An arginine on a helix near the N-terminus is the most distinctive residue of this site on the REase AHJR-like domain-containing protein from a Syntrophomonadaceae bacterium. The binder is a 125-residue nanobody. Structures and outcomes alike are computed, so every judgment of binding here comes from modelled interfaces, not experiments.

Target, possibly one domain of the protein: MTGFVYYTILCRMIKKYQSQGYEIVTGKHPDYPDDIDHLLHSYRPDLVAHRNGSYLICDVETVETIDMNETIKHWELISNSKYSLDVALPINCYEHARSVAQKHQIQVLNWWKVLI

Starting nanobody: QVQLVESGGGSVQAGGSLRLSCAASGNTSNIIMMGWFRQGPGKEREGVASISTDGRFKYYTDSVKGRFTISQDNAKNTIYLQMNSLKPEDTAMYFCAGVEDTPDNEYQYSLKIYWGRGTQVTVSS

Co-folded model of the target and the binder:
Amino acid sequence: MTGFVYYTILCRMIKKYQSQGYEIVTGKHPDYPDDIDHLLHSYRPDLVAHRNGSYLICDVETVETIDMNETIKHWELISNSKYSLDVALPINCYEHARSVAQKHQIQVLNWWKVLI
Amino acid sequence: QVQLVESGGGSVQAGGSLRLSCAASGNTSNIIMMGWFRQGPGKEREGVASISTDGRFKYYTDSVKGRFTISQDNAKNTIYLQMNSLKPEDTAMYFCAGVEDTPDNEYQYSLKIYWGRGTQVTVSS
């Protein structure tokens, strides 16, 4: 269940970002941010979107991952960086995730809520 | 609007192979993900394998990696699960699932899951 939900949300976010004119970049892409591996302590986001020099890092969460210490650590690292953080997750996790972000003073640019 | 029909289930001995098919019909143009789930006796339904219709992603649960292969034929709106090296613990009702991407608002998406009725797989020792 977790993998199915995770990849379904990921596919939907890729479709959304592409519709907004973003390009999804990989580690070998010329526009992949040079400092991202250092900034995130070797954590590699599955979804980095690029448009005209602007980057978004989208973190896709599920009910199983939202309370993990690694999730909060990654949100803190991104929110304190020059990159913007989006979060996509099942809607039943949203209120809890928003509360966690507020508690840790994490700035999320967009919350993408998915009803499944 | 979308119907999923599984086929290919049956009984085999351990070490054997089966190939499951799931044909989607109806208004399938907005299906973005399809996959296989299974439910054994007294167990909860678990995900087995998934494939995105655009071809970007395949996923397998750990217990089937290297033994099961998911594939698709988009011209036929069909996915397949090739199951090799079957074990008694693979015995389950196997369900096809499909996810329809519905029109969104700006920050909230509704994704509808369709389920097939299932096909039984039984692996004897």
């Amino acid at each position: 269940m977790t993998g199915f939900v995770y990849y379904t949300i990921l596919c939907r976010m890729i479709k959304k970002y592409q519709s907004q004119g973003y390009e999804i970049v990989t580690g070998k892409h010329p526009d992949y941010p040079d400092d991202i591996d250092h900034l995130l302590h070797s954590y590699r986001p599955d979804l980095v979107a690029h448009r005209n020099g602007s980057y978004l890092i989208c973190d896709v969460e599920t009910v199983e991952t939202i309370d993990m210490n690694e999730t909060i650590k990654h949100w803190e690292l991104i929110s304190n960086s020059k990159y913007s953080l989006d979060v996509a997750l099942p809607i039943n996790c949203y209120e809890h995730a928003r509360s966690v972000a507020q508690k840790h003073q994490i700035q999320v640019l967009n919350w993408w809520k998915v009803l499944i | 609007q979308v119907q999923l029909v599984e086929s290919g289930g049956g009984s085999v001995q351990a070490g054997g192979s089966l190939r499951l098919s799931c044909a989607a019909s109806g208004n399938t143009s907005n299906i973005i993900m399809m996959g296989w789930f299974r439910q054994g006796p007294g167990k909860e339904r678990e995900g087995v394998a998934s494939i995105s219709t655009d071809g970007r992603f395949k996923y397998y649960t750990d217990s089937v990696k290297g033994r099961f292969t998911i594939s698709q034929d988009n011209a036929k709106n069909t996915i397949y699960l090739q199951m090799n090296s079957l074990k008694p613990e693979d015995t389950a009702m196997y369900f096809c699932a499909g996810v329809e991407d519905t029109p969104d608002n700006e920050y909230q998406y509704s994704l509808k899951i369709y389920w097939g009725r299932g096909t039984q797989v039984t692996v004897s020792s």

Numbering is sequential along each chain, not by an antibody scheme. The arginine is target R12, which forms salt bridges with D101 and D104 of the binder's CDR3. Binder residues 107, 109 and 111 hydrogen-bond, backbone to backbone, with the target strand at K113 and L115. CDR1, CDR2 and framework F37 help cover the target's N-terminal surface, including F4 and Y7.

Each candidate is compared with the parent, the best design so far, and its substitutions are carried forward only if it scores above that parent.

## Candidate 1

With M34I in CDR1 and Q108D and Y109E in CDR3, the candidate scores below the parent. Binder D108 loses the glutamine's packing on target I91 and K113. Binder E109 gives up the tyrosine's packing on target R12, K16 and W112 and its backbone bond to K113. Short, charged side chains probably cover these surfaces poorly. Binder D104 also loses its salt bridge, while position 34 still only grazes target F4.

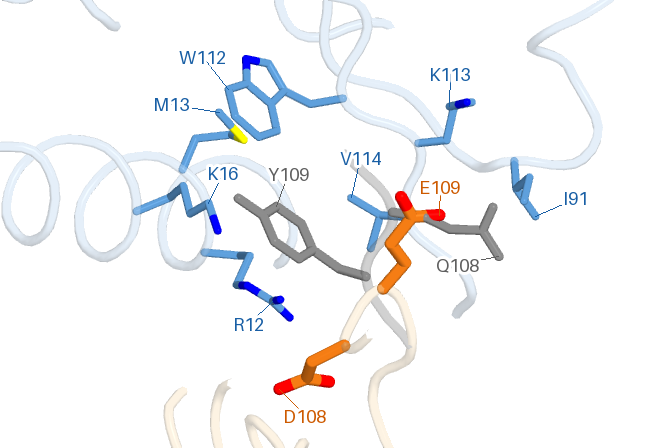
Binder Y109E and Q108D near target R12, I91, W112 and K113, with old side chains gray, new ones orange and target residues blue. These views use one predicted model apiece and draw its polar contacts as dashes; the discussion ignores those that don't recur across predictions.

## Candidate 2

The CDR3 substitutions V99D, S110L and L111K score far below the parent. No reliable pose emerges, so the new contacts are unknown. In the parent, binder V99 lies against target F4 and T8, and binder L111 against V114 and I116. Placing charges on these largely nonpolar surfaces is a plausible cause.

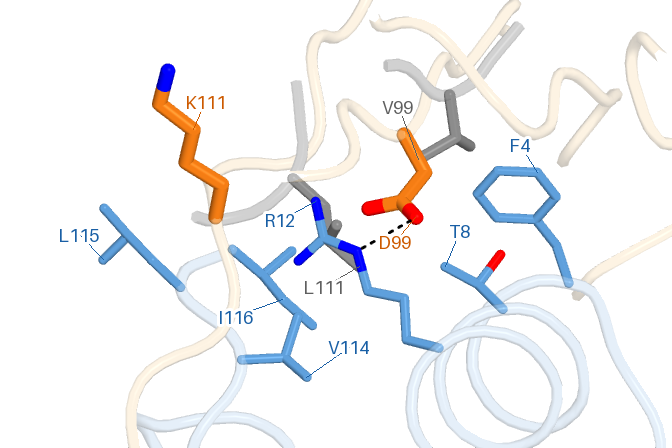
Binder L111K and V99D with target F4, T8, V114 and I116.

## Candidate 3

S50V and F57I, both in CDR2, put the candidate below the parent. Binder F57 spreads across target Y7, L10, C11 and I14, whereas isoleucine only brushes C11. Binder V50 also loses the serine's contact with target F4. Although both new residues are hydrophobic, their β-branched shapes appear to fit poorly.

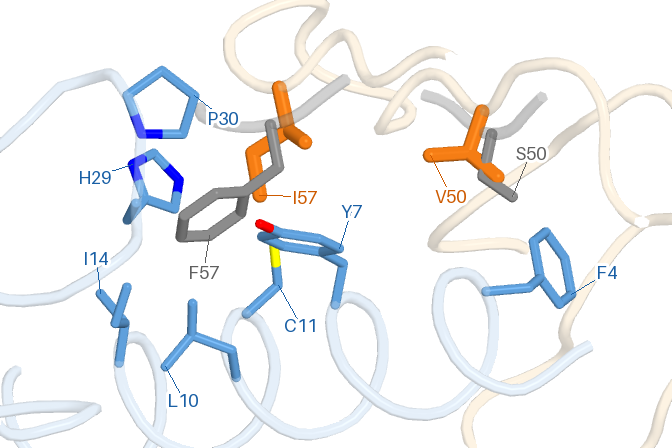
Binder F57I and S50V with target F4, Y7, L10, C11 and I14.

## Candidate 4

Pairing F57L with Y109E gives a score below the parent's. Leucine keeps target L10, C11 and I14 but loses Y7. Binder E109 now forms salt bridges with target R12 and K16, yet leaves W112, and binder D104 again loses its bridge to R12. The glutamate may be competing with an existing acid while giving up nonpolar packing.

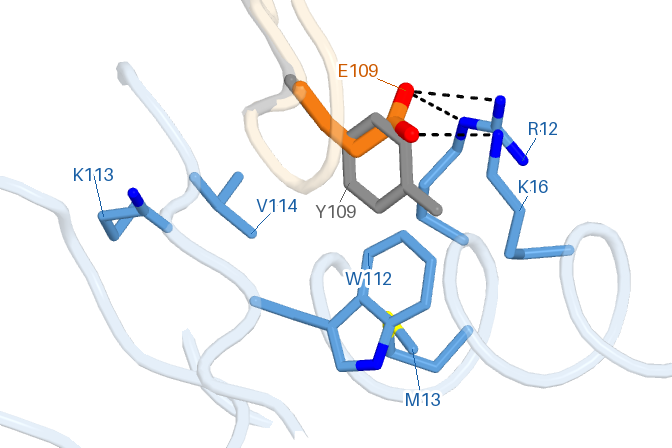
Binder Y109E with target R12, K16, W112 and V114.

## Candidate 5

A candidate carrying F57W and, in CDR3, Y107N scores below the parent. The tryptophan reaches target H29 and P30 and hydrogen-bonds to H29, but abandons L10 and I14. Binder N107 keeps target W112 and the backbone bond to K113 while losing N110. The new loop contacts may not repay those lost on the helix, though either substitution could be responsible.

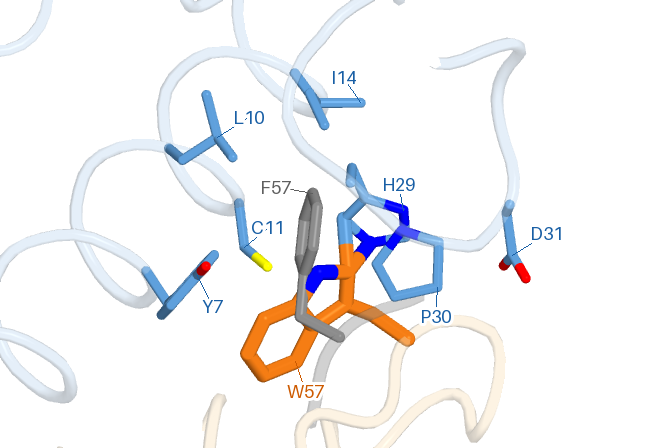
Binder F57W with target Y7, L10, C11, I14, H29 and P30.

## Candidate 6

Y109I and I113R, both in CDR3, score above the parent and are carried forward. Binder I109 retains target R12, W112 and the backbone bonds to K113 and L115, exchanging K16 for V114. Isoleucine favors strand conformations and plausibly suits this nonpolar junction of helix and strand. Binder R113 only skims target M1 and I116, where the isoleucine packed on I116. The contacts thus point to position 109, but neither substitution is tested alone.

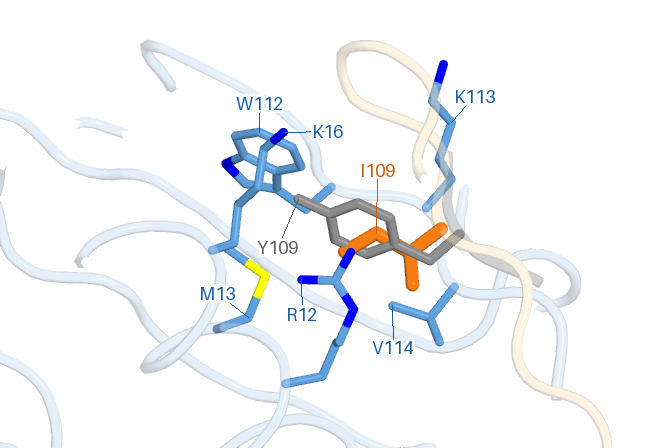
Binder Y109I with target R12, K16, W112, K113 and V114.

## Candidate 7

Combining S50Y and D54P in CDR2 with D101W in CDR3 drops the score below the parent's. Tryptophan still lies against target R12 but cannot form the aspartate's salt bridge. Binder Y50 keeps target F4, and P54 makes no lasting contact. Binder R56 and F57 trade target L10, C11 and I14 for the H29–D31 loop. Both the lost charge pair and this shift may contribute.

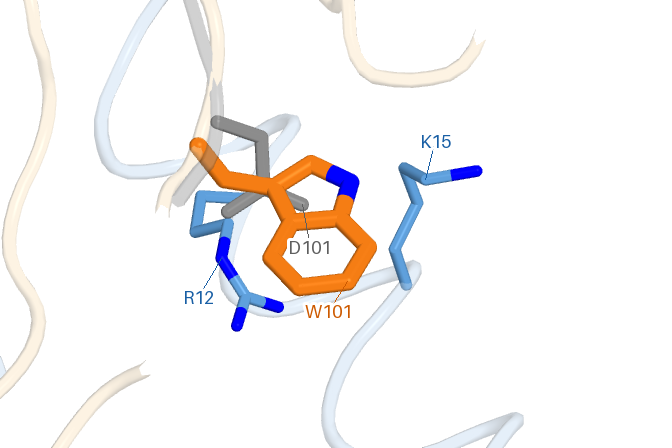
Binder D101W with target R12 and K15.

## Candidate 8

With A97I and Y107T in CDR3, the score is about level with the parent's. Binder I97 packs on target F4, which alanine scarcely reached. Binder T107 loses the tyrosine's packing and hydrogen bond with target N110, but keeps W112 and the backbone bond to K113. The gain and loss may cancel, or both may be minor.

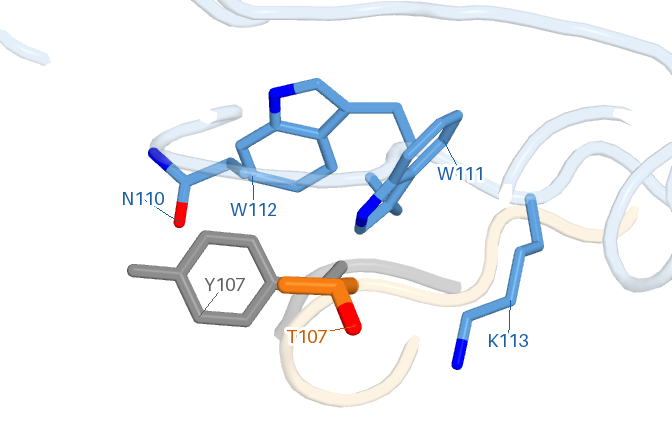
Binder Y107T with target N110, W111, W112 and K113.

## Candidate 9

D104L together with R113F scores below the parent. Binder F113 gains packing on target F4, V5 and I116, but L104 forfeits the aspartate's salt bridges to R12 and K16. Binder I32 and L111 also lose target R12. The added nonpolar contact apparently fails to offset these losses around the arginine.

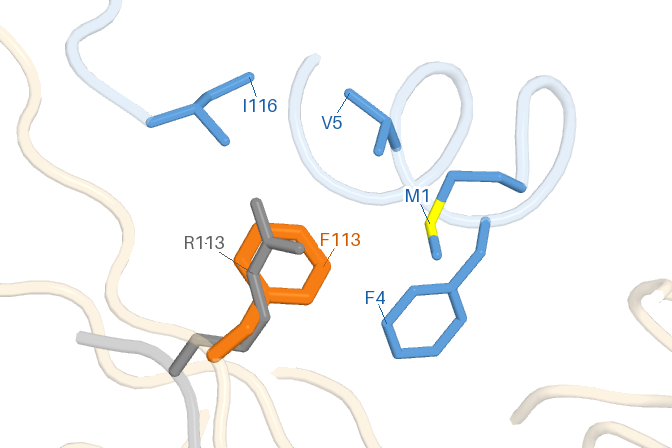
Binder R113F with target M1, F4, V5 and I116.

## Candidate 10

M34Q in CDR1 and D54S in CDR2 leave the score essentially unchanged. Binder residue 34 grazes target F4 either way, residue 54 loses a faint contact with C11, and binder R56 leaves I14. Both substituted positions seem peripheral.

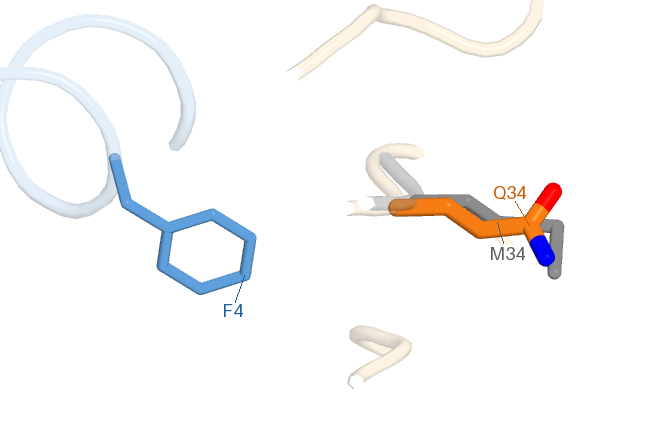
Binder M34Q with target F4.

## Candidate 11

When D104L is paired with S110I, the candidate scores below the parent. Binder I110 packs on target L115, which serine hardly met, but L104 has no persistent contact, and binder Y107 loses its hydrogen bond to N110. As in candidate 9, the salt bridges to target R12 and K16 disappear, strengthening the inference that the acid matters.

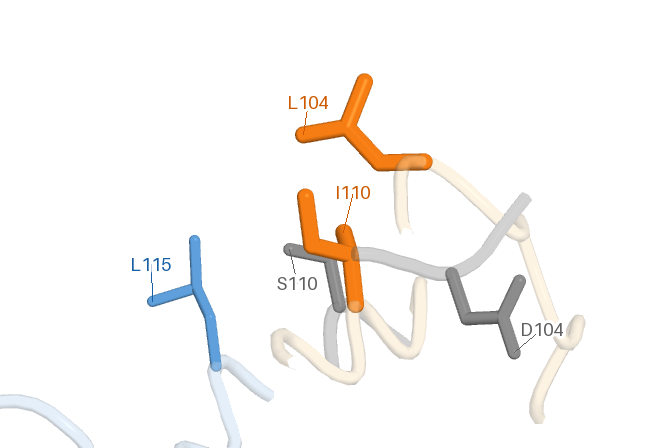
Binder D104L and S110I with target L115, the old binder laid onto the new pose.

## Candidate 12

N105T and Q108F in CDR3 lift the score above the parent's, and both are retained. Binder F108 packs on target I91, as glutamine did, and adds L115. An aromatic ring is a reasonable match for these aliphatic side chains. Position 105 makes no regular contact before or after, but could influence loop shape: binder T102 gains a backbone hydrogen bond to target R12.

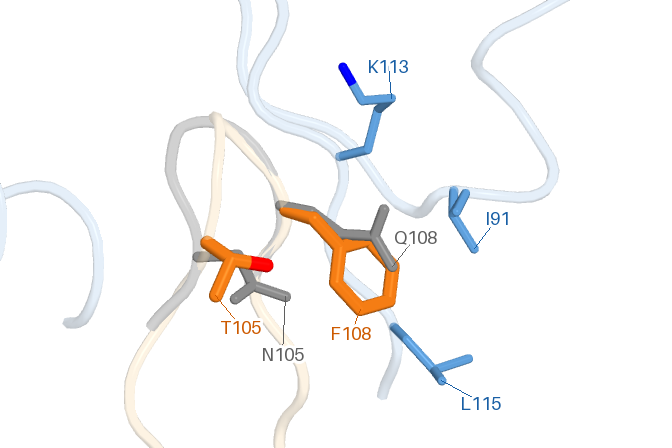
Binder Q108F and N105T with target I91, K113 and L115.

## Candidate 13

The pair Y107N and I109V scores below the parent. Valine keeps all of the isoleucine's partners, while asparagine loses target N110. Nearby, binder T102 loses its bond to target R12, and D104 and F108 lose packing on K16 and L115, respectively. The smaller side chains may seat CDR3 less snugly. Losing N110 is an incomplete explanation, since candidate 8 tolerates it.

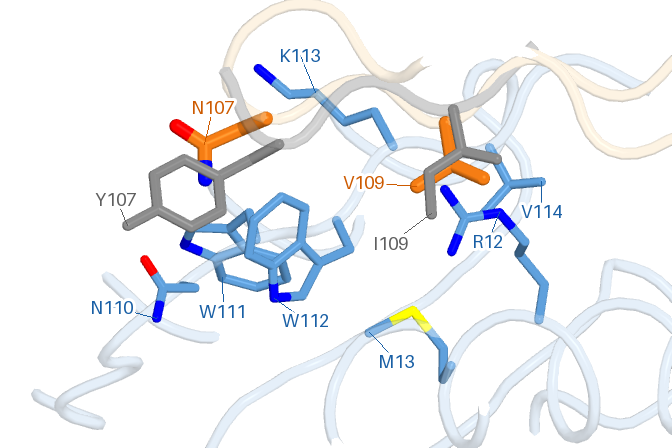
Binder I109V and Y107N with target R12, N110, W112 and V114.

## Candidate 14

With F57L in CDR2 and P103G and E106G in CDR3, the candidate scores above the parent and replaces it. Binder L57 holds target Y7, L10 and C11 but loses I14. The glycines lightly touch target R12 and W112, where their predecessors had no stable contact. Binder T102 loses its bond to R12, and F108 leaves L115. These contacts do not explain the gain, although glycine may let the loop settle with less strain.

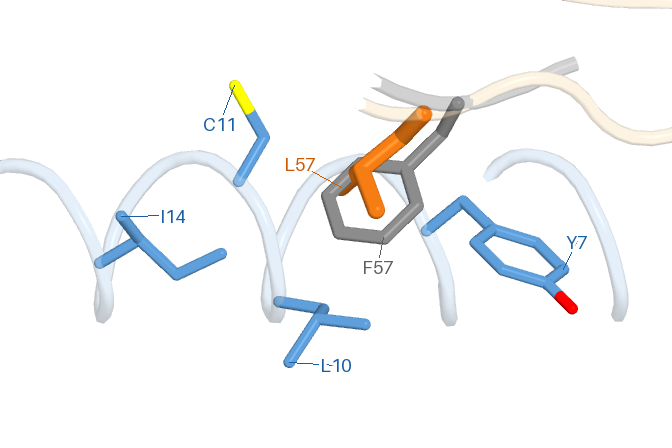
Binder F57L with target Y7, L10, C11 and I14.

## Candidate 15

I32Y in CDR1 and D104Y in CDR3 bring the score below the parent's. Binder Y32 keeps target R12, adds C11 and K15, and hydrogen-bonds to the T8 backbone. Binder Y104 hydrogen-bonds to target K16 but forms neither of the aspartate's salt bridges, and binder L57 loses Y7. Again, neutral contacts seem a poor replacement for charge pairing.

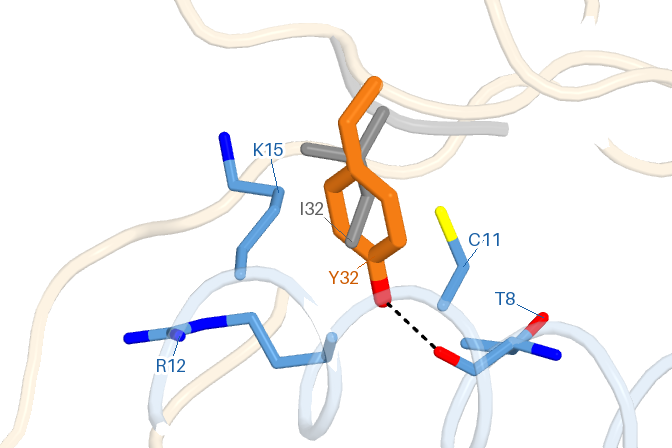
Binder I32Y with target T8, C11, R12 and K15.

## Candidate 16

V99Y, D101Y and F108T, all in CDR3, send the score far below the parent's. Binder Y99 keeps target F4 and T8 and adds I116, but Y101 loses the salt bridges to R12 and K15, and D104 also loses its bridge to R12. Binder T108 only skims target I91 and K113, which phenylalanine covered. Leaving the arginine unpaired while thinning this packing probably accounts for much of the drop.

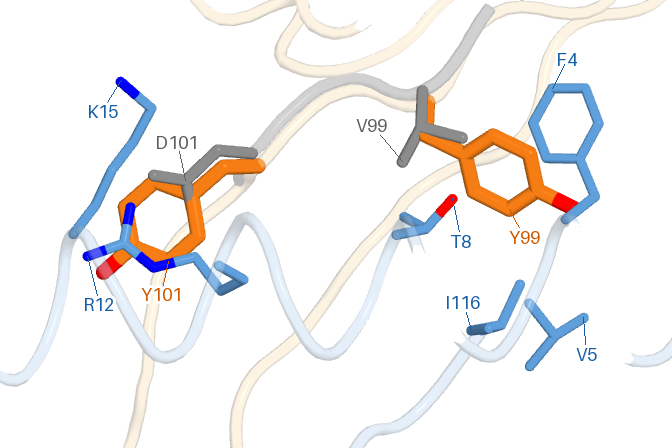
Binder V99Y and D101Y with target F4, T8, R12, K15 and I116.

## Candidate 17

A candidate with M33R in CDR1 and Y59E in CDR2 scores on a par with the parent. Binder R33 keeps target F4, Y7 and T8 and adds C11, while E59 keeps G3 and Y7. Their methylene groups may preserve the packing, with the charged tips left accessible to solvent.

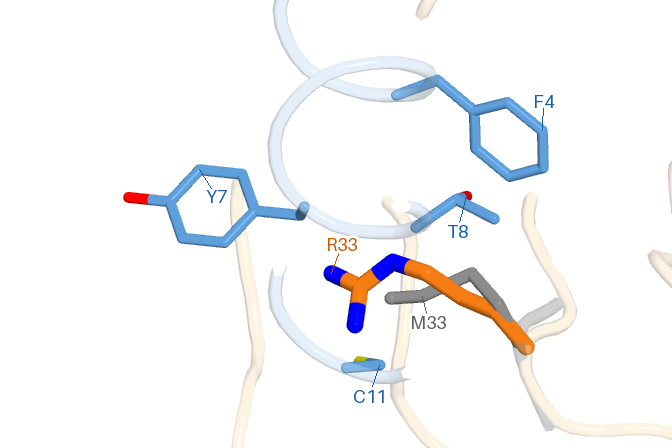
Binder M33R with target F4, Y7, T8 and C11.

## Candidate 18

L57F and Y59T in CDR2 make no appreciable difference to the score. The restored phenylalanine regains target I14, as does binder R56, while T59 keeps Y7 but loses G3, and binder F37 leaves M1. The near tie suggests that both leucine and phenylalanine fit position 57, although Y59T could mask a difference.

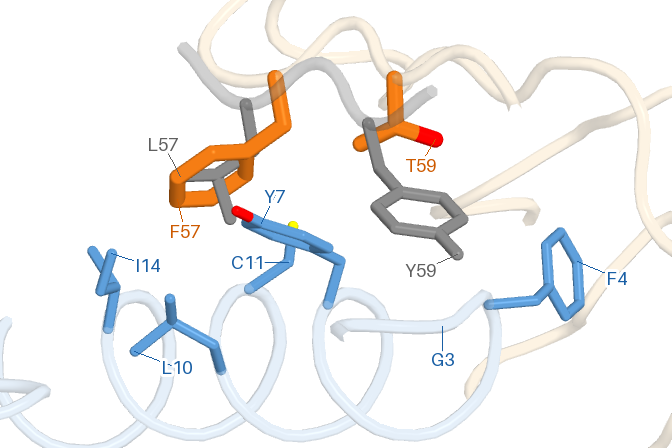
Binder L57F and Y59T with target G3, Y7, L10, C11 and I14.

## Final design and target preferences

Candidate 14 is the best overall, carrying F57L, P103G, N105T, E106G, Q108F, Y109I and I113R. It scores far above the starting nanobody, and its interface is predicted with confidence.

Final nanobody: QVQLVESGGGSVQAGGSLRLSCAASGNTSNIIMMGWFRQGPGKEREGVASISTDGRLKYYTDSVKGRFTISQDNAKNTIYLQMNSLKPEDTAMYFCAGVEDTGDTGYFISLKRYWGRGTQVTVSS

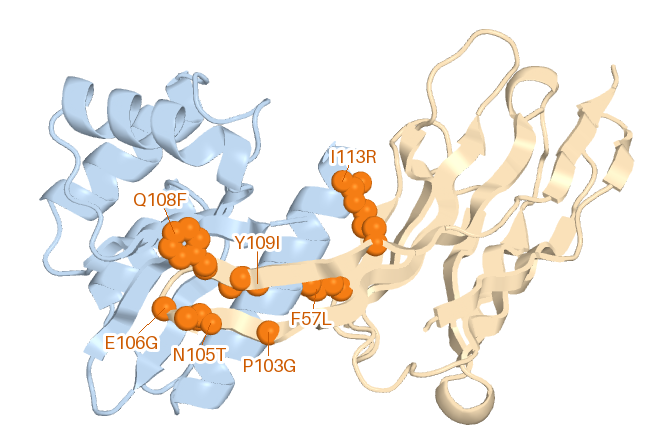
The final complex, with the target pale blue, the binder pale orange and side chains that differ from the start as orange spheres.

Because substitutions come in groups, preferences at single positions remain inferences. The predictions favor acids at binder positions 101 and 104, paired with target R12, K15 and K16. Every candidate replacing either aspartate scores below its parent, even when it gains packing elsewhere.

Along the target strand, they favor backbone pairing through binder residues 107, 109 and 111, supported by hydrophobic side chains: F108 on target I91, I109 on W112 and V114, and L111 on V114 and I116. Tyrosine remains at 107, though threonine appears tolerable. On the helix, they favor binder V99 against target F4 and T8, and leucine or phenylalanine at 57 against Y7, L10 and C11. Glycines at 103 and 106 may help, and binder positions 33, 34, 54 and 59 seem more permissive.

The predictions disfavor candidates with charges at binder positions 99, 108, 109 or 111, asparagine at 107, or isoleucine or tryptophan at 57. Most consistently, they favor adding nonpolar contact only while the charge pairs around target R12 stay intact.